# Side-chain changes in a minibinder against a Hikeshi-like domain-containing protein

The target is a Hikeshi-like domain-containing protein from Tracheophyta.

Target sequence: MFGVVFPNRSFPMDAASFQQIDIAHWVLDMSVFLGEGYEEVKEMCIFLLNELSLPPEKALAVYVQSPGSQFQYCGAVHKACPSAVVTLLWPKPGGQMQIMASETQPLTAKIGLAVEDLVSLPALNVGNYKKVEDLALKVGENLFNFMQSFCSQENGRMVVPLDILEKWFKKFQDKAKKDPEYLKRFTTSS

Starting binder sequence: SSMTKEEFMKLFMDILREVLKEAKEKGMTKKQLLERFREKKREYKPGSIAWRFVEIRIVIDENQ

Computed backbone of the complex, before any changes:
């Protein structure tokens, strides 16, 4: 379903290298994987193996847990952005580790992977959000150029028929839904 | 001239940045951000250029 590589530290790893907790959750114990020095692992490349790895409404979310801390969200991949280098934001270790009959504090650093609803994840930290912003800029430029091509005067006054503008928006909406390559064309060339 | 390319692009991005600033401050989920853009669109006259700018962003976010 997924692969992982730690840049400059590992060969590619797959789901079998993780402990699977249930159908949607995997854990890598950093003490087993690395022994010590988990904090020096600052990046992880994560990728989906193919288009069938996740439904379009799901994402594979990445979490890290330092000893004695809670899990902290680091990023996610999904069908529209199937690979990423995720920065591992190791939280401060818990102030005190206790061993009790009912203790809940973890003893080791861990990486957690979870299949979650894409729409429930932090908007500005899913996939390559910068790509979305660049795309919005390019679409805006395309709209301006389209409007300018219908300018009726060369003296700098722009008059654009409302029906032409509406036609552009309907085409844009339709193509964005139906053609997976349409939005990519705005960022690959003018 | 009613509008240069620079003026057009500034208007386009300024409208979107308002929502994105709020989204960053509040740590919005993707669902919350989309709904906030839909609310923002309703603040403008339907069919106006500002309304269309927000609609463009909604379409992008729904398909990315």

All structures and outcomes described here are computational predictions of binding, and none has been measured.

1. The changes F12V and K31A, made with the starting binder as template, leave the predicted stability of the complex about the same. In helix 1, F12 lies against target A136 and G140, whereas the smaller valine only grazes target L137. In helix 2, alanine retains the hydrogen bond of K31 to target V119, which needs only backbone atoms. Neither change is kept.

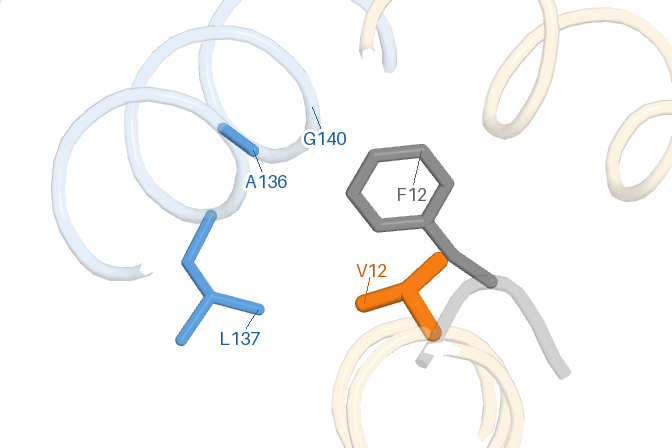
F12V beside target A136, L137 and G140, with the old side chain gray, the new one orange and target residues blue. In every panel, a dashed line is a polar contact in that particular model; the text follows the consensus of the predictions, so the two can differ.

2. I60K is predicted to destabilize the complex greatly. In helix 3, I60 rests on a hydrophobic patch formed by target L135, A136 and V139. Lysine meets target L135 and T187 instead, and the binder shifts, probably because the patch accommodates a charge poorly. The template stands.

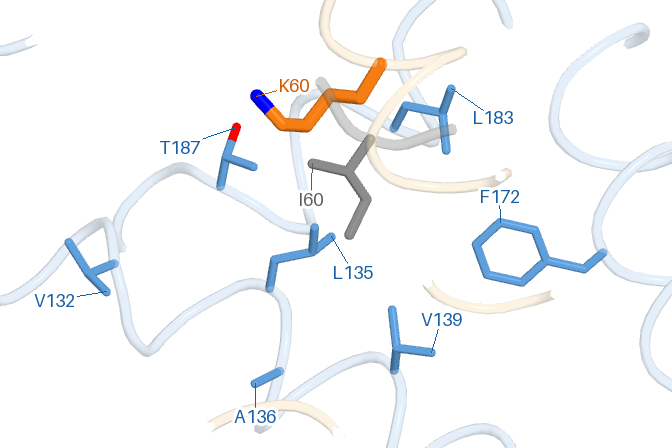
I60K with target L135, A136, V139 and T187.

3. A large predicted destabilization follows from K30R with I60E, and both are dropped. In the template, K30 of helix 2 touches target V119 and A123 and forms a backbone hydrogen bond with target L121. The new design cannot be placed reliably. A charge at position 60 is again a plausible cause, although K30R may contribute.

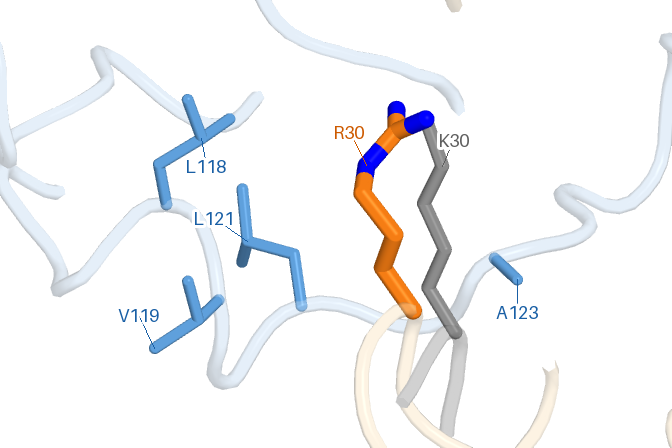
K30R with target L118, V119, L121 and A123.

4. I60V makes little difference to predicted stability and is not adopted. Valine still covers target L135 and A136 but no longer reaches V139. Set beside the charged replacements, this suggests that hydrophobic character matters more here than exact size.

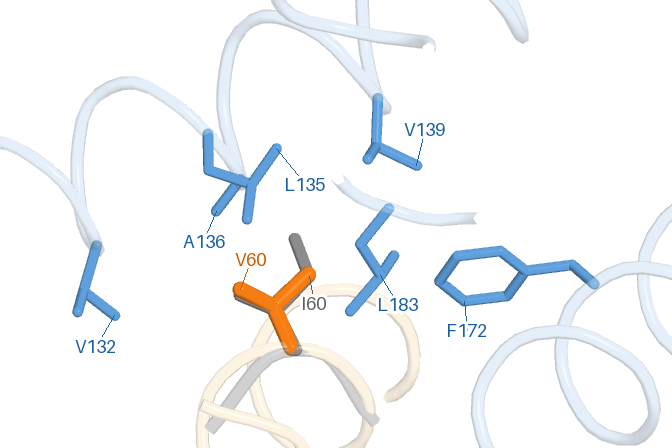
I60V with target L135, A136 and V139.

5. Together, K30I and E55D are predicted to destabilize the complex severely, so the template remains. Isoleucine puts a branched side chain where K30 meets target V119 and A123, while aspartate shortens a helix 3 residue that brushes target F169 and Q173. Without a dependable model of the bound design, neither change can be singled out.

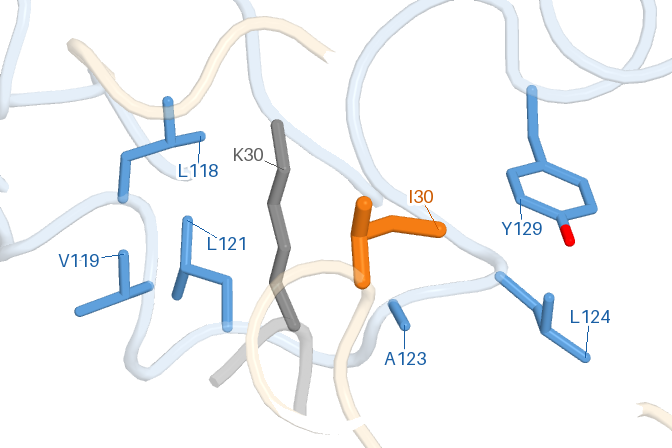
K30I, laid onto the template's pose, with target V119, L121 and A123.

6. Predicted stability is essentially unaltered by K31E with R52M, and neither is retained. Position 31 loses its hold on target V119. In helix 3, R52 gives up a salt bridge to target E166, but methionine stays against target F169 and adds L165. New nonpolar contact may offset the lost polar interactions.

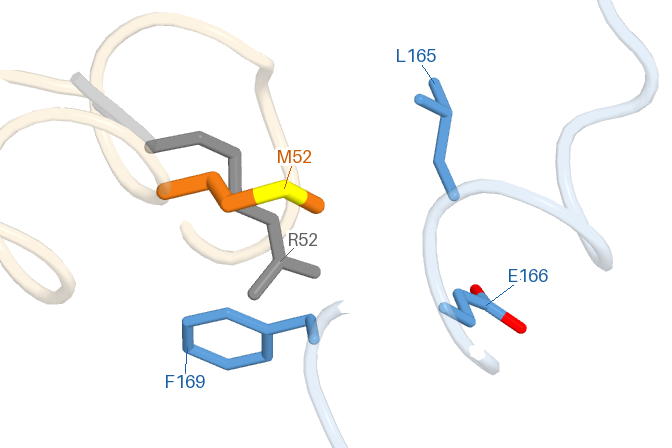
R52M with target L165, E166 and F169.

7. L20R is predicted to stabilize the complex. The helix 1 leucine only skims target L124, Y129 and E133, whereas arginine lies against Y129 and forms a salt bridge with E133. Its length and positive charge appear to suit this pairing of an aromatic ring and an acid. This design becomes the template.

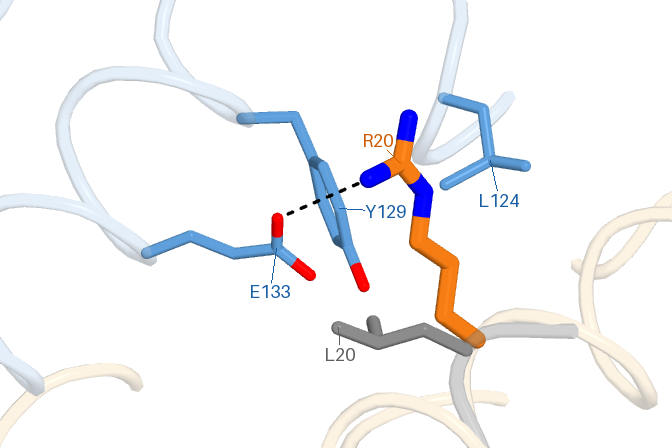
L20R with target L124, Y129 and E133.

8. Combining T29M with E55I strongly destabilizes the modelled complex, and both are discarded. The binder shifts: loop residue 29 leaves target S120 for A76 and C81, and residue 55 moves from target F169 to Q173. Binder S2 also loses its contacts with target R157 and V159. Either replacement of a polar side chain could drive this rearrangement.

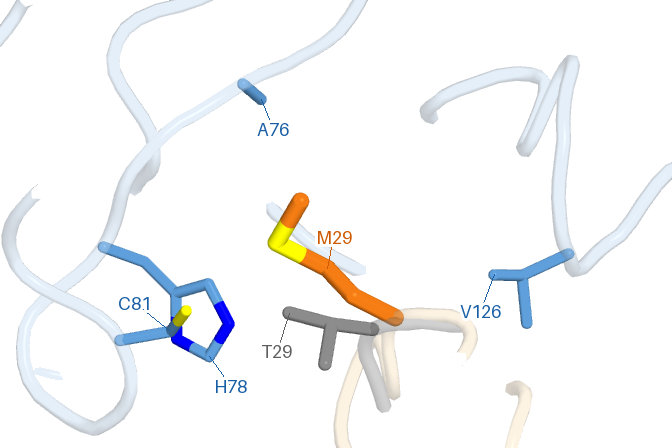
T29M, with the old binder laid onto the new pose, near target A76, H78, C81 and V126.

9. K5L with E55D is predicted to destabilize the complex sharply and is not carried forward. In the template, K5 of helix 1 lies against target E141 and F144, and leucine removes its positive charge beside that acid. No reliable bound arrangement emerges. Designs 5 and 8 also alter E55, which casts suspicion on that position, but each includes a second change.

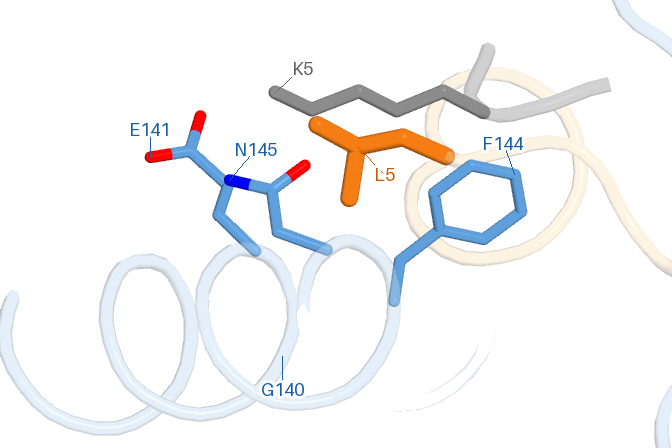
K5L, laid onto the template's pose, with target G140, E141, F144 and N145.

10. R57F has no appreciable effect on predicted stability, and the template stays. In this template, R57 of helix 3 has only glancing contact with target Y129, V132 and E133, so there may be little to lose. Phenylalanine finds no lasting partner. Binder R20 loses its salt bridge but gains contact with target V132.

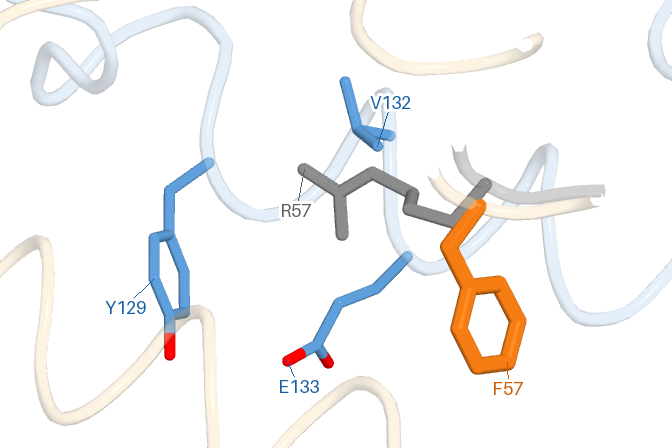
R57F with target Y129, V132 and E133.

11. With L16A and N63S, the complex is predicted to be about as stable as before. Alanine removes a marginal helix 1 contact with target A136, and serine, at the end of helix 3, trades packing against target A176 for a light touch on L183. Neither original side chain seems essential, though both remain in the template.

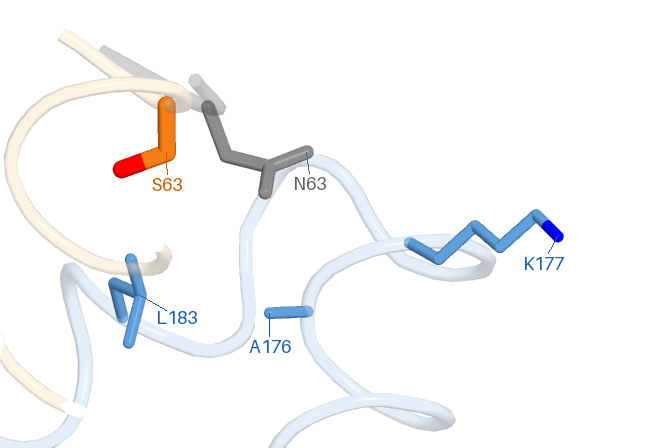
N63S with target A176, K177 and L183.

12. E7D is predicted to destabilize the complex and is set aside. In helix 1, E7 forms a salt bridge with target R157. Aspartate has the same charge but is one methylene shorter, apparently too short to maintain the pair. Binder S2 also loses its hydrogen bonds to target R157 and its contact with V159.

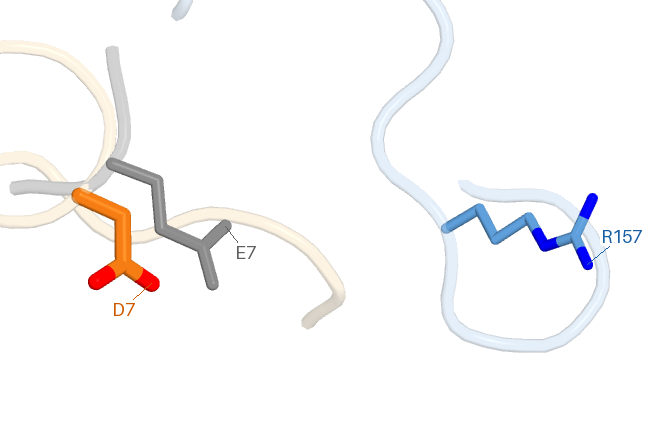
E7D with target R157.

13. The pair R57F and D61I stabilizes the predicted complex, giving a new template. F57 only grazes target A136, but I61 in helix 3 settles against target V132, which aspartate scarcely reaches. Because R57F alone is neutral in design 10, the gain probably comes from D61I, which offers a nonpolar partner to the valine.

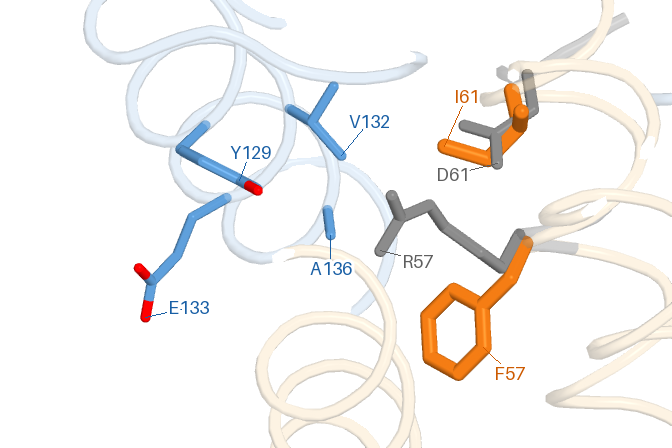
R57F and D61I with target Y129, V132, E133 and A136.

14. L16F neither stabilizes nor destabilizes the modelled complex appreciably and is not kept. The larger ring turns faint contacts with target V132, E133 and A136 into closer packing, but binder I61 loses its contact with V132. The two effects may cancel.

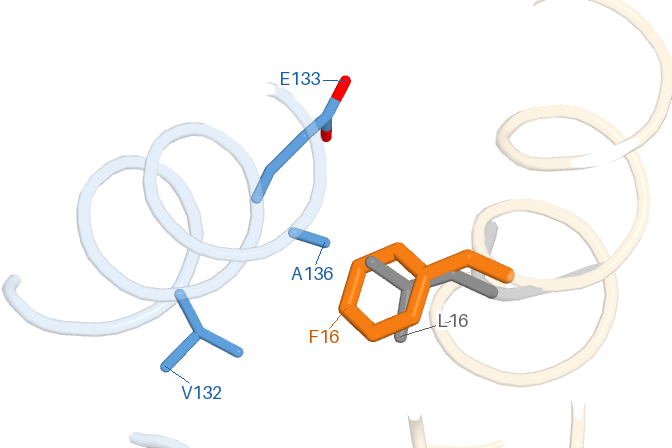
L16F with target V132, E133 and A136.

15. R20L with F57H is predicted to stabilize the complex, and both are kept. Leucine gives up the salt bridge to target E133 and rests on Y129 and V132, while binder R17 gains contact with E133. H57 has no persistent target partner, and I61 loses contact with target V132. Given design 7, the preference at position 20 may depend on its neighbours, but the contacts do not show which change brings the gain.

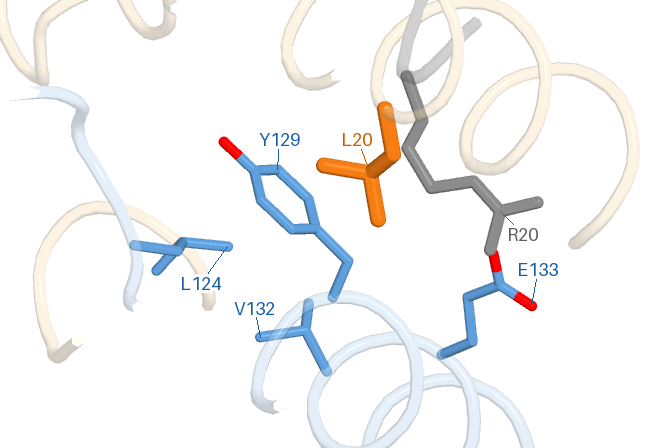
R20L with target L124, Y129, V132 and E133.

Design 15 is the best overall and is predicted to form a far more stable complex than the starting binder. With position 20 back to leucine, it differs from the start only by R57H and D61I, whose direct contacts do not explain so large a gain.

Final binder sequence: SSMTKEEFMKLFMDILREVLKEAKEKGMTKKQLLERFREKKREYKPGSIAWRFVEIHIVIIENQ

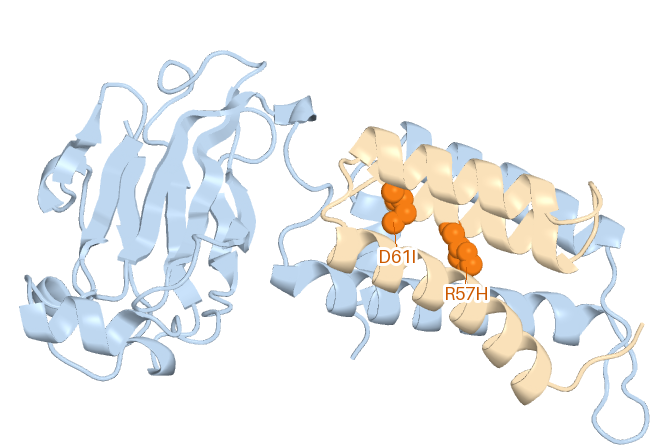
The whole final complex, with the target pale blue, the binder pale orange and the side chains that differ from the start as orange spheres.

The predictions favor a binder that presents a hydrophobic face on helices 1 and 3. Binder F8, M9, F12 and M13 line the target helix between E133 and M147, while I56 and V59 meet target F169 and F172. Position 60 needs a nonpolar side chain, isoleucine or valine, against target L135 and A136. Position 61 appears to do better with isoleucine than aspartate, and position 20 can meet target Y129 with arginine or leucine, depending on context.

Around this face, the predictions favor glutamate at binder position 7, long enough to reach target R157, and the best design pairs binder R17 with target E133. Binder positions 12, 16, 31, 52, 57 and 63 tolerate the replacements tried. The changes to avoid are a charge at position 60 and a shorter acid at position 7. Altering binder K5, T29, K30 or especially E55 also looks risky, although that evidence comes only from paired changes.